Researcher: The target is an ABM domain-containing protein from Frankia, possibly just one domain of it: MSVIVAVTLKVDPAALQQLFASKADIFTSIAERAQKVGALHHRFLAGHGQVIILDEWDSTEAFQEFFTNQPEIAALMRDAGVEGPPEIQVWQPIEGAPDTF

The starting design is an 81-residue minibinder: SKKELEKELIKFQNKQLKKLFEKYGLEFNEEDVVWGKVIEDGEVFYFPMFGKIFSEEDRKKIRKALKELEKIVEEYLKKLQ

Folding the sequences together gives this model.
Amino acid sequence: MSVIVAVTLKVDPAALQQLFASKADIFTSIAERAQKVGALHHRFLAGHGQVIILDEWDSTEAFQEFFTNQPEIAALMRDAGVEGPPEIQVWQPIEGAPDTF
Amino acid sequence: SKKELEKELIKFQNKQLKKLFEKYGLEFNEEDVVWGKVIEDGEVFYFPMFGKIFSEEDRKKIRKALKELEKIVEEYLKKLQ
């Protein structure tokens, strides 16, 4: 059963937007590699004074294994000015909910 | 304080991870590590994100080192209670 991974970043969304524009190939390359090792869905969200990366992964272990050795991610976080450790909440989907879509 | 505890835990983990990397013949640079804070089922743990590409052989050693680190940190946290 997959997991939902919500990564909260203390970062200025405008700084992140600049990186989307200037380093798009890096983001795309990372996403392509992630999909090969268990990433199922990935998106950036902004709101409430923060940024959230909302992912779905095959497992928590797949997420951790991938992110442990992606030097471009550490560099992107530094370049964006991310403050402190990313906060990562792992959620379990509830199976059998009849209203899922 | 929670900030002081988090700072001390990250410092402890960097110290222990350096020793484990040396044990496995790996170079460790604290400046290349970003620690991620994971919250799962009400438990909090930190995992490293390295800013360096490692070979497949080295990644196997790193996985062993990280499992050892997990046990060391668990033991350390018990002593702080």

Where do they meet?

Modeller: All structures and binding effects here are computed, not measured. The binder's first strand pairs with the target's edge strand through backbone hydrogen bonds to target Pro86, Ile88 and Val90. Its second strand covers target Phe63, Phe67 and Met77, and the following loop reaches target Thr68, Asn69 and Pro71.

Researcher: With that design as the baseline, what about binder glutamate 6 to alanine? This first-helix residue only grazes target Pro85.

Modeller: It is predicted to be tolerated, ranking about level, so the baseline stays. Ala6 makes no lasting contact and binder Val34 leaves target Ala74, suggesting these contacts contribute little.

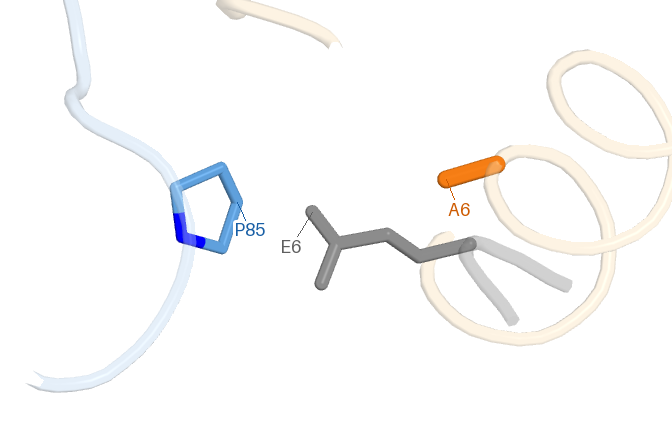
Binder glutamate 6 to alanine near target Pro85, with the old side chain gray, the new one orange and target residues blue. Each close-up shows one of several predicted models, with close polar atoms joined by dashes; the text counts only contacts that most of the models share.

Researcher: Take lysine 37 to asparagine with phenylalanine 47 to aspartate. Lys37's backbone bonds to target Pro86 and Ile88, while Phe47, on the second strand, lies against target Phe63, Phe67 and Ile88.

Modeller: The pair is predicted to be severely damaging, and the binder cannot be placed reliably. Burying a charge among hydrophobic residues is a likely cost, though the asparagine may contribute.

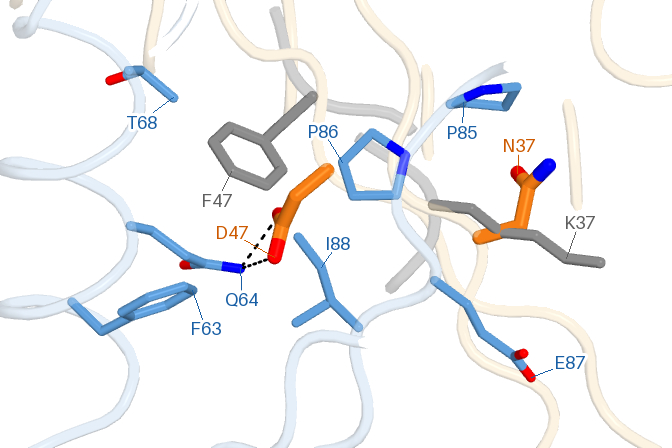
Lysine 37 to asparagine and phenylalanine 47 to aspartate, with target Phe63 and Ile88.

Researcher: And phenylalanine 50 to leucine? This loop residue rests on target Thr68, and their backbones share a hydrogen bond.

Modeller: This mutant is predicted to be advantageous and becomes the baseline. Leu50 keeps both interactions, and binder Pro48 gains a backbone hydrogen bond to Thr68, although binder Met49 and Lys52 lose contacts. A smaller side chain may let the loop settle more comfortably.

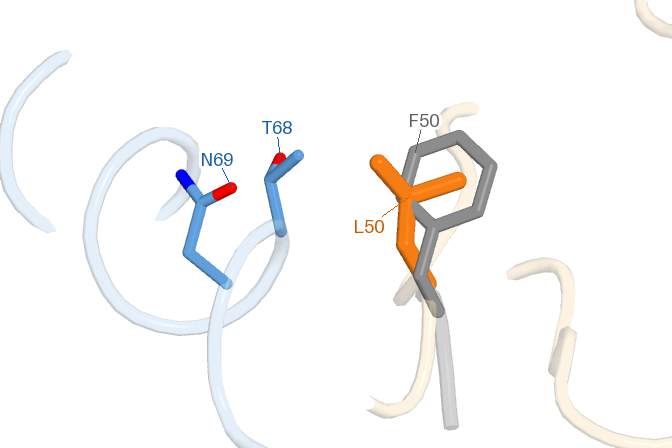
Phenylalanine 50 to leucine, with target Thr68 and Asn69.

Researcher: What of aspartate 32 to serine with arginine 59 to lysine? Loop residue Asp32 brushes target Ala74, and Arg59, in the second helix, leans on target Asn69.

Modeller: Together they are predicted to be highly damaging, leaving no dependable binding arrangement. Lysine keeps the charge but lacks arginine's broad, flat tip, which may matter beside Asn69. Neither substitution is isolated.

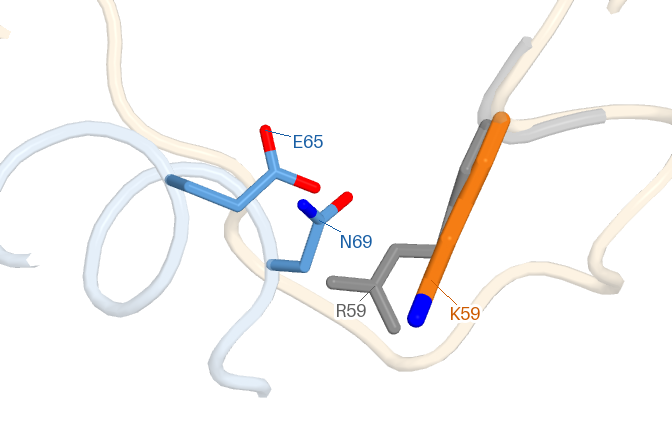
Arginine 59 to lysine, overlaid on the earlier pose, with target Glu65 and Asn69.

Researcher: Glycine 36, on the first strand, scarcely reaches target Pro86 and Ile88. How does glycine 36 to alanine fare?

Modeller: It is predicted to be damaging and is dropped. The new methyl group meets both residues, but binder Glu40 loses its packing against target Thr60. Filling the gap may nudge the strand in this background.

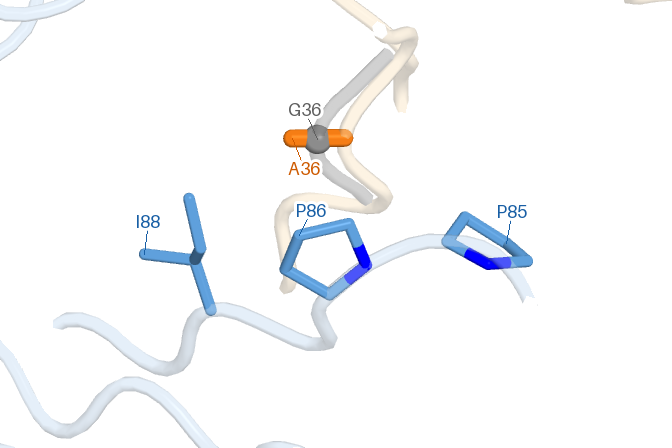
Glycine 36 to alanine, with target Pro85, Pro86 and Ile88.

Researcher: Consider glutamate 40 to aspartate with phenylalanine 54 to glutamine. Glu40 hydrogen-bonds to target Thr60 and touches target Val90; loop residue Phe54 skims target Asn69.

Modeller: The combination is predicted to be damaging, and its placement is uncertain. Aspartate has less reach, while glutamine removes a ring that might support the binder's loop. Either could be responsible.

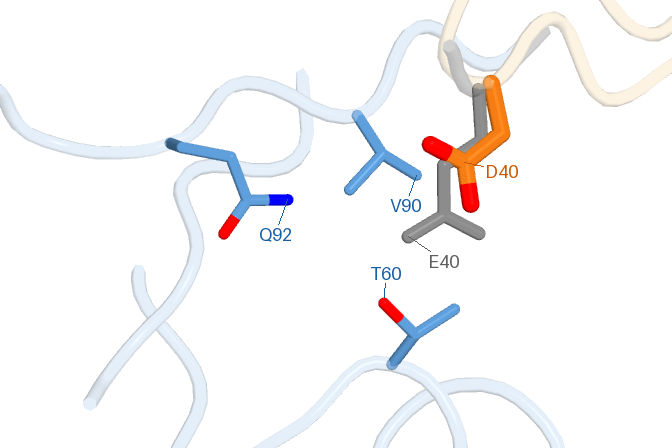
Glutamate 40 to aspartate, with target Thr60, Val90 and Gln92.

Researcher: Suppose we combine glutamate 6 to phenylalanine, valine 38 to proline and glutamate 40 to alanine. The old residues contact target Pro85, Ile88, and Thr60 with Val90, respectively.

Modeller: That is predicted to be very damaging, with no trustworthy complex. Proline is a plausible culprit, since it lacks a backbone amide hydrogen and could distort the pairing strand, but the substitutions cannot be separated.

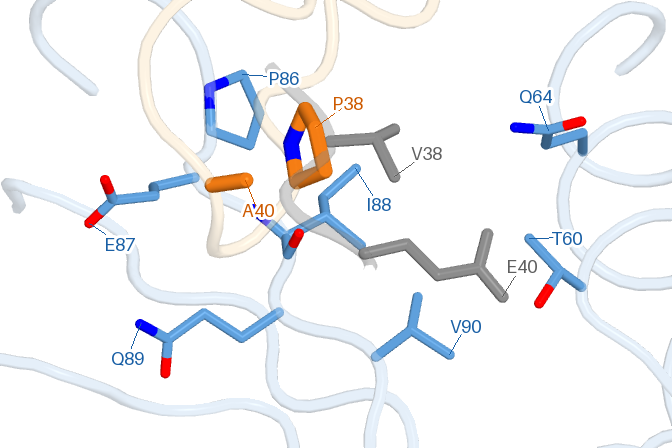
Valine 38 to proline and glutamate 40 to alanine, overlaid on the earlier pose, with target Thr60, Ile88 and Val90.

Researcher: How about glutamine 16 to glutamate, glutamate 40 to aspartate and phenylalanine 47 to methionine? Gln16 sits off the interface, Glu40 meets target Thr60 and Val90, and Phe47 covers target Phe63, Gln64, Phe67 and Ile88.

Modeller: The set is predicted to be advantageous, giving a new baseline. Glu16 stays clear of the target, Asp40 keeps only Val90, and Met47 keeps its partners except Ile88. Binder Met49 gains target Gln70 and Ala74. Flexible methionine may fit the patch better, though the credit cannot be assigned. The Thr60 hydrogen bond appears dispensable.

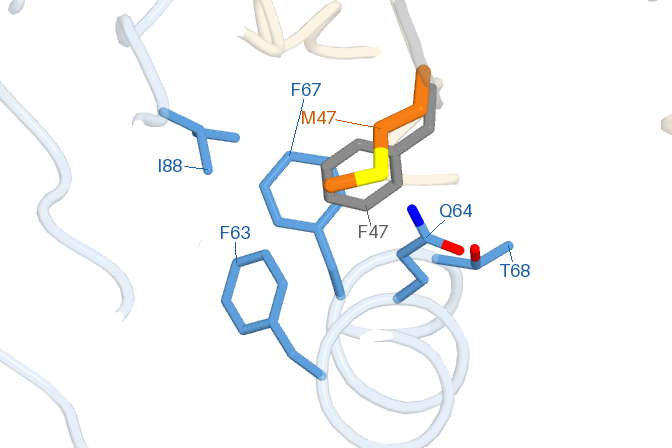
Phenylalanine 47 to methionine, with target Phe63, Gln64, Phe67 and Ile88.

Researcher: What happens with aspartate 32 to glutamate, aspartate 40 to histidine and leucine 50 to tyrosine? Asp32 lightly touches target Ala74 and Arg78, Asp40 meets target Val90, and Leu50 holds target Thr68.

Modeller: This mutant is predicted to be strongly damaging and has no reliable pose. All the replacements are larger, so crowding is possible. That would fit the earlier preference for leucine over a ring at position 50.

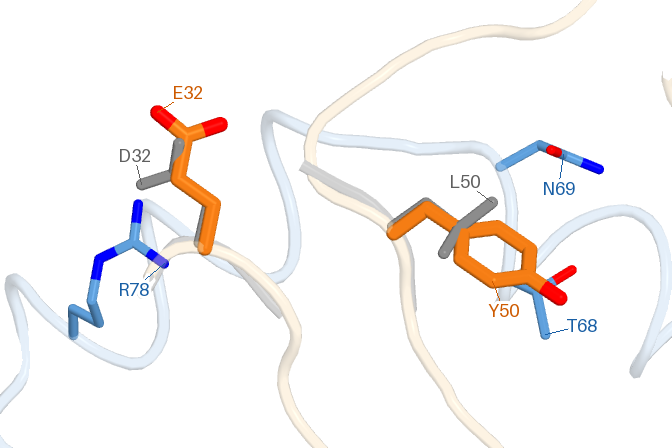
Aspartate 32 to glutamate and leucine 50 to tyrosine, with target Thr68, Asn69 and Arg78.

Researcher: And isoleucine 53 to proline, where the binder's loop lies against target Pro71?

Modeller: The substitution is predicted to be damaging. Pro53 still meets Pro71, but binder Met47 loses target Phe63 and binder Met49 loses target Gln70. With these neighbours, a stiffer loop may shift the preceding strand.

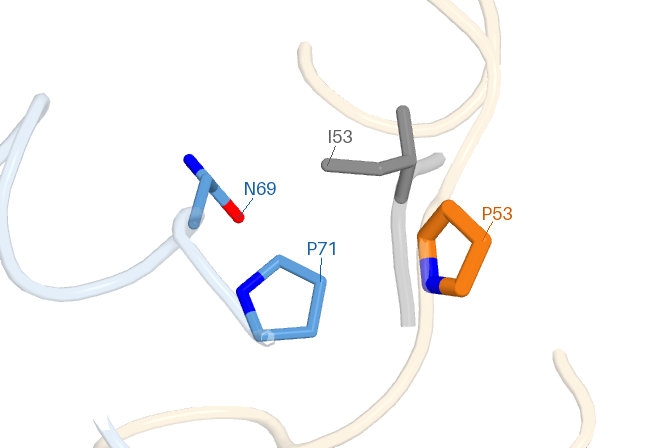
Isoleucine 53 to proline, with target Asn69 and Pro71.

Researcher: Take lysine 52 to arginine with isoleucine 62 to leucine. Loop residue Lys52 grazes target Asn69 and Pro71; Ile62, in the second helix, grazes target Thr68.

Modeller: Although chemically conservative, they are predicted to be severely damaging, and the docking becomes uncertain. Such faint contacts do not explain it.

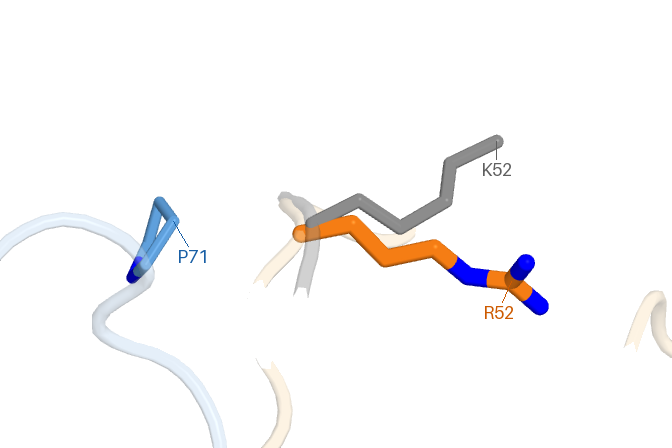
Lysine 52 to arginine, with target Pro71.

Researcher: On the second strand, what about phenylalanine 45 to tryptophan, tyrosine 46 to isoleucine and proline 48 to threonine? They make only glancing contact with target Gln64, Pro85, and Phe67 with Thr68, respectively.

Modeller: A heavily damaging effect is predicted, without a credible pose. These residues may matter more for shaping the binder's sheet than for touching the target.

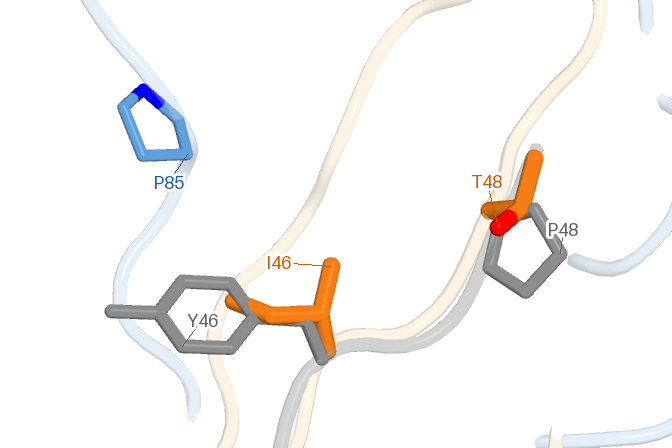
Tyrosine 46 to isoleucine and proline 48 to threonine, with target Pro85.

Researcher: Consider isoleucine 39 to aspartate with methionine 49 to phenylalanine. Ile39 lies across target Glu87 and Gln89, its backbone bonding to target Ile88 and Val90. Met49 touches target Phe67, Gln70, Ile73 and Ala74.

Modeller: This is predicted to be highly damaging. Asp39 keeps the backbone bonds but loses the side-chain packing and brings a negative charge near Glu87, a likely penalty. Phe49 keeps Phe67 and Ile73 and now reaches target Met77 and Ile88; its own effect is unresolved.

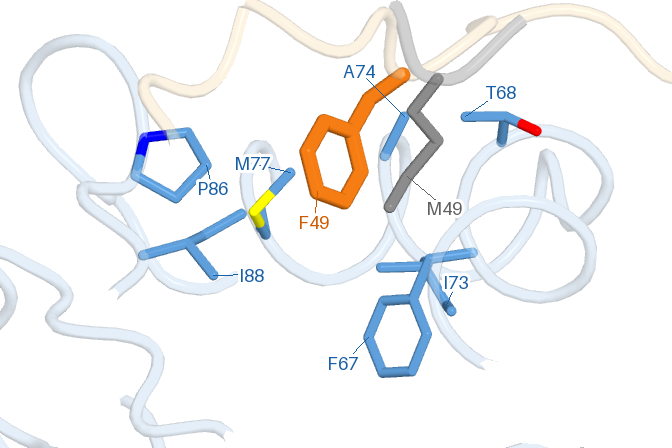
Methionine 49 to phenylalanine, with target Phe67, Ile73, Met77 and Ile88.

Researcher: What about isoleucine 53 to lysine, phenylalanine 54 to methionine and arginine 59 to lysine? Ile53 rests on target Pro71, Phe54 skims target Asn69, and Arg59 sits against Asn69.

Modeller: They are predicted to be damaging. Lys59 keeps its contact, but Lys53 only brushes Pro71 and Met54 drifts clear. Weaker packing in and around the loop may be the cause.

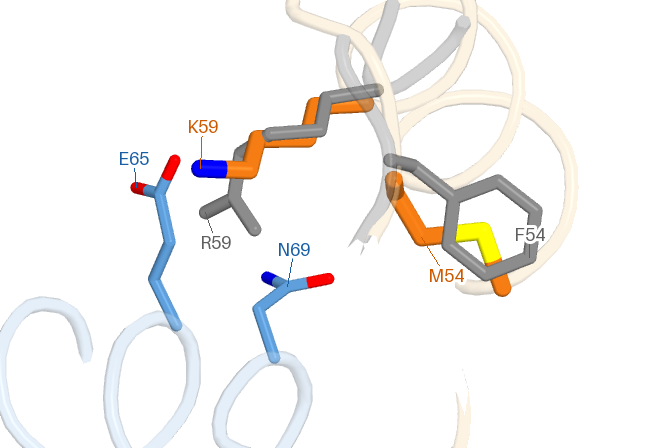
Phenylalanine 54 to methionine and arginine 59 to lysine, with target Glu65 and Asn69.

Researcher: And aspartate 40 to glutamate, phenylalanine 45 to asparagine and lysine 52 to histidine? Asp40 touches target Val90, while Phe45 grazes target Gln64 and Lys52 grazes target Asn69 and Pro71.

Modeller: The mutant is predicted to be damaging. Glu40 recovers the hydrogen bond to target Thr60, but Asn45 loses touch, His52 brushes only Pro71, and binder Arg59 leaves Asn69. The restored bond apparently cannot offset the other changes.

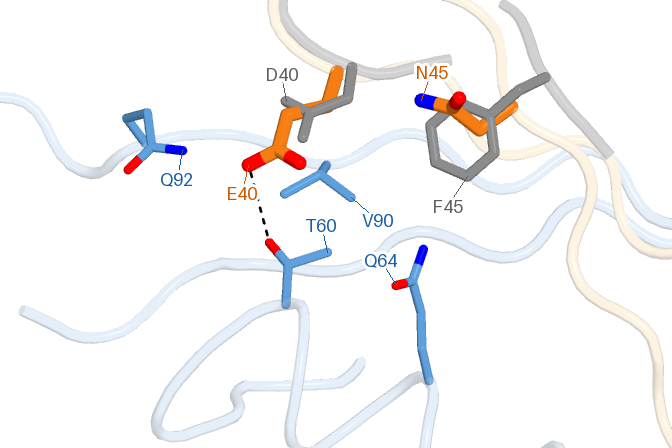
Aspartate 40 to glutamate and phenylalanine 45 to asparagine, with target Thr60, Gln64 and Val90.

Researcher: Suppose glycine 36 to alanine comes with methionine 49 to valine. Gly36 skims target Phe67, Pro86 and Ile88; Met49 contacts target Phe67, Gln70, Ile73 and Ala74.

Modeller: This pairing is predicted to be advantageous and becomes the baseline. Ala36 nestles against Pro86 and Ile88, and Val49 keeps Phe67 and Ala74. Binder Ile10 gains target Pro85, while binder Asp32 and Pro48 make backbone hydrogen bonds to target Arg78 and Thr68. Compact valine may leave room for the alanine that was unfavorable earlier, though the baseline has also changed since then.

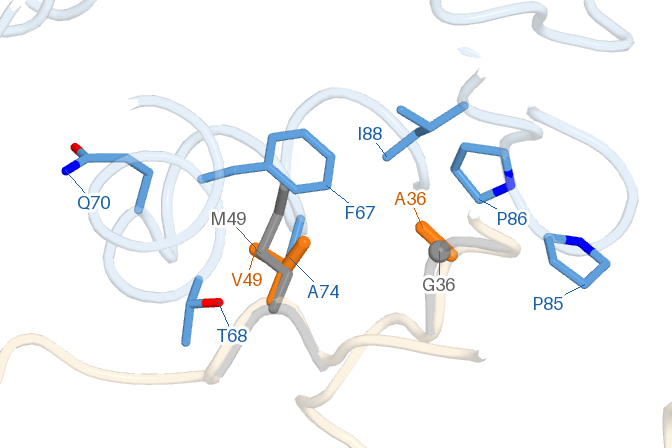
Glycine 36 to alanine and methionine 49 to valine, with target Phe67, Ala74, Pro86 and Ile88.

Researcher: On this baseline, how does isoleucine 53 to proline do? Ile53 still rests on target Pro71.

Modeller: It is again predicted to be damaging. The Pro71 contact survives, but binder Ile10 loses target Pro85, so the loop change may tilt the binder.

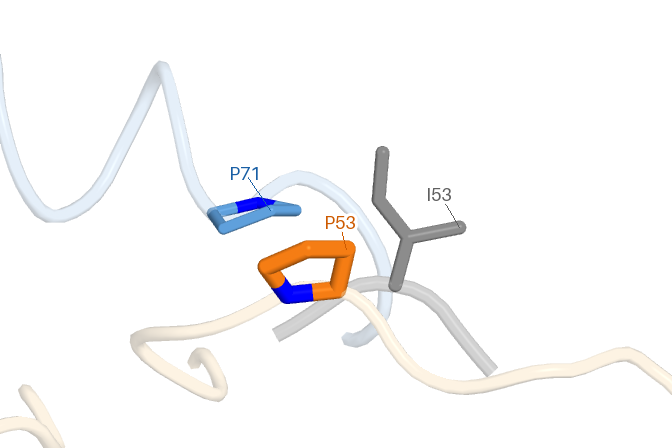
Isoleucine 53 to proline, with target Pro71.

Researcher: What of phenylalanine 45 to tyrosine with proline 48 to serine? Phe45 brushes target Gln64, and Pro48's backbone bonds to target Thr68.

Modeller: These are predicted to be very damaging, with no dependable placement. Proline may hold the backbone in position for that bond, but both mutants replacing it also alter Phe45.

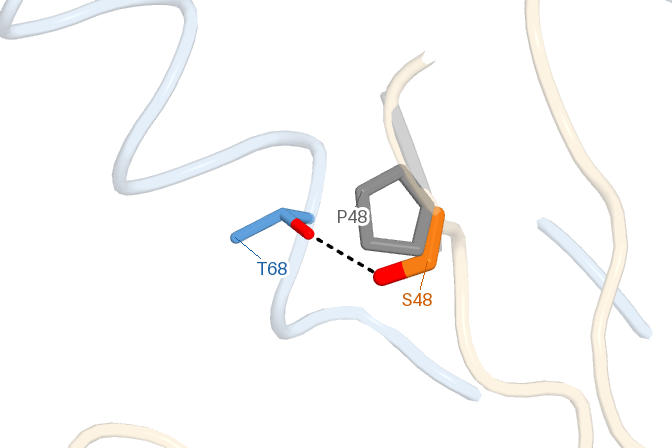
Proline 48 to serine, with target Thr68.

Researcher: And isoleucine 53 to proline with phenylalanine 54 to tyrosine? Ile53 contacts target Pro71, while Phe54 has no lasting target contact.

Modeller: Together they are predicted to be advantageous and are kept. Pro53 only grazes Pro71, and Tyr54 stays off the target. Since proline alone is unfavorable on the same baseline, tyrosine makes the difference. The contacts do not explain why; it may support the loop from within.

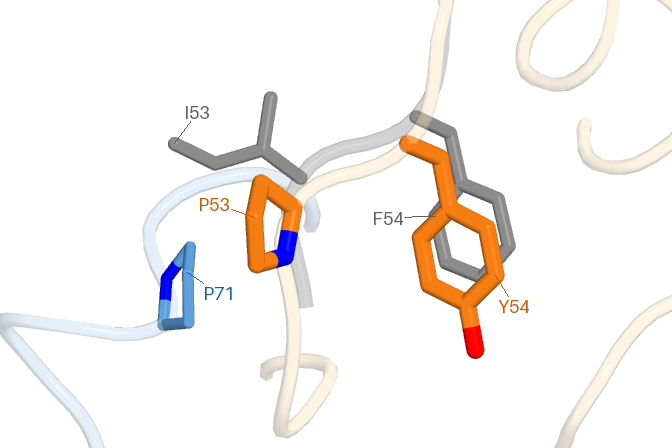
Isoleucine 53 to proline and phenylalanine 54 to tyrosine, with target Pro71.

Researcher: Which design is best overall?

Modeller: That last mutant, which ranks far above the start and has a confidently predicted interface. It carries Glu16, Ala36, Asp40, Met47, Val49, Leu50, Pro53 and Tyr54: SKKELEKELIKFQNKELKKLFEKYGLEFNEEDVVWAKVIDDGEVFYMPVLGKPYSEEDRKKIRKALKELEKIVEEYLKKLQ

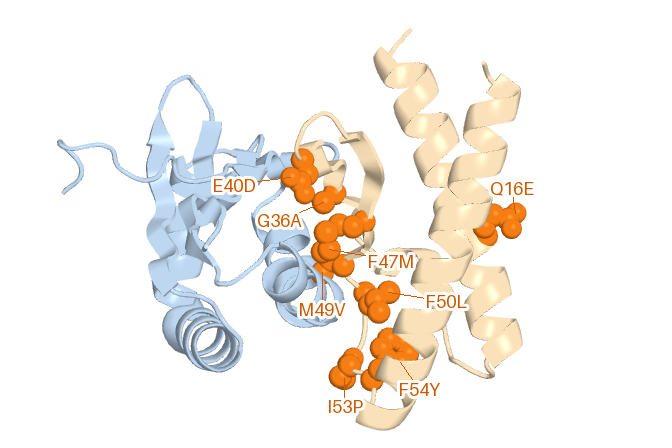
The final complex, with the target pale blue, the binder pale orange and side chains differing from the start as orange spheres.

Researcher: So what does this target want from a binder?

Modeller: The predictions favor a regular strand whose backbone, at binder positions 37 and 39, pairs with target Pro86, Ile88 and Val90, with branched hydrophobic side chains at 38 and 39. Over the patch around target Phe67 and Ile88, they favor modestly sized nonpolar residues: binder Met47, and Ala36 together with Val49. Binder Pro48 and Leu50 hold target Thr68, while binder Arg59 and Arg63 meet target Asn69 and Glu65.

They argue against acidic residues at 39 or 47, proline within the pairing strand, rings at 50, and Pro53 without Tyr54, although several of these warnings rest on combined substitutions. Extra contacts alone do not ensure better predicted binding, so neighbouring positions are best judged together.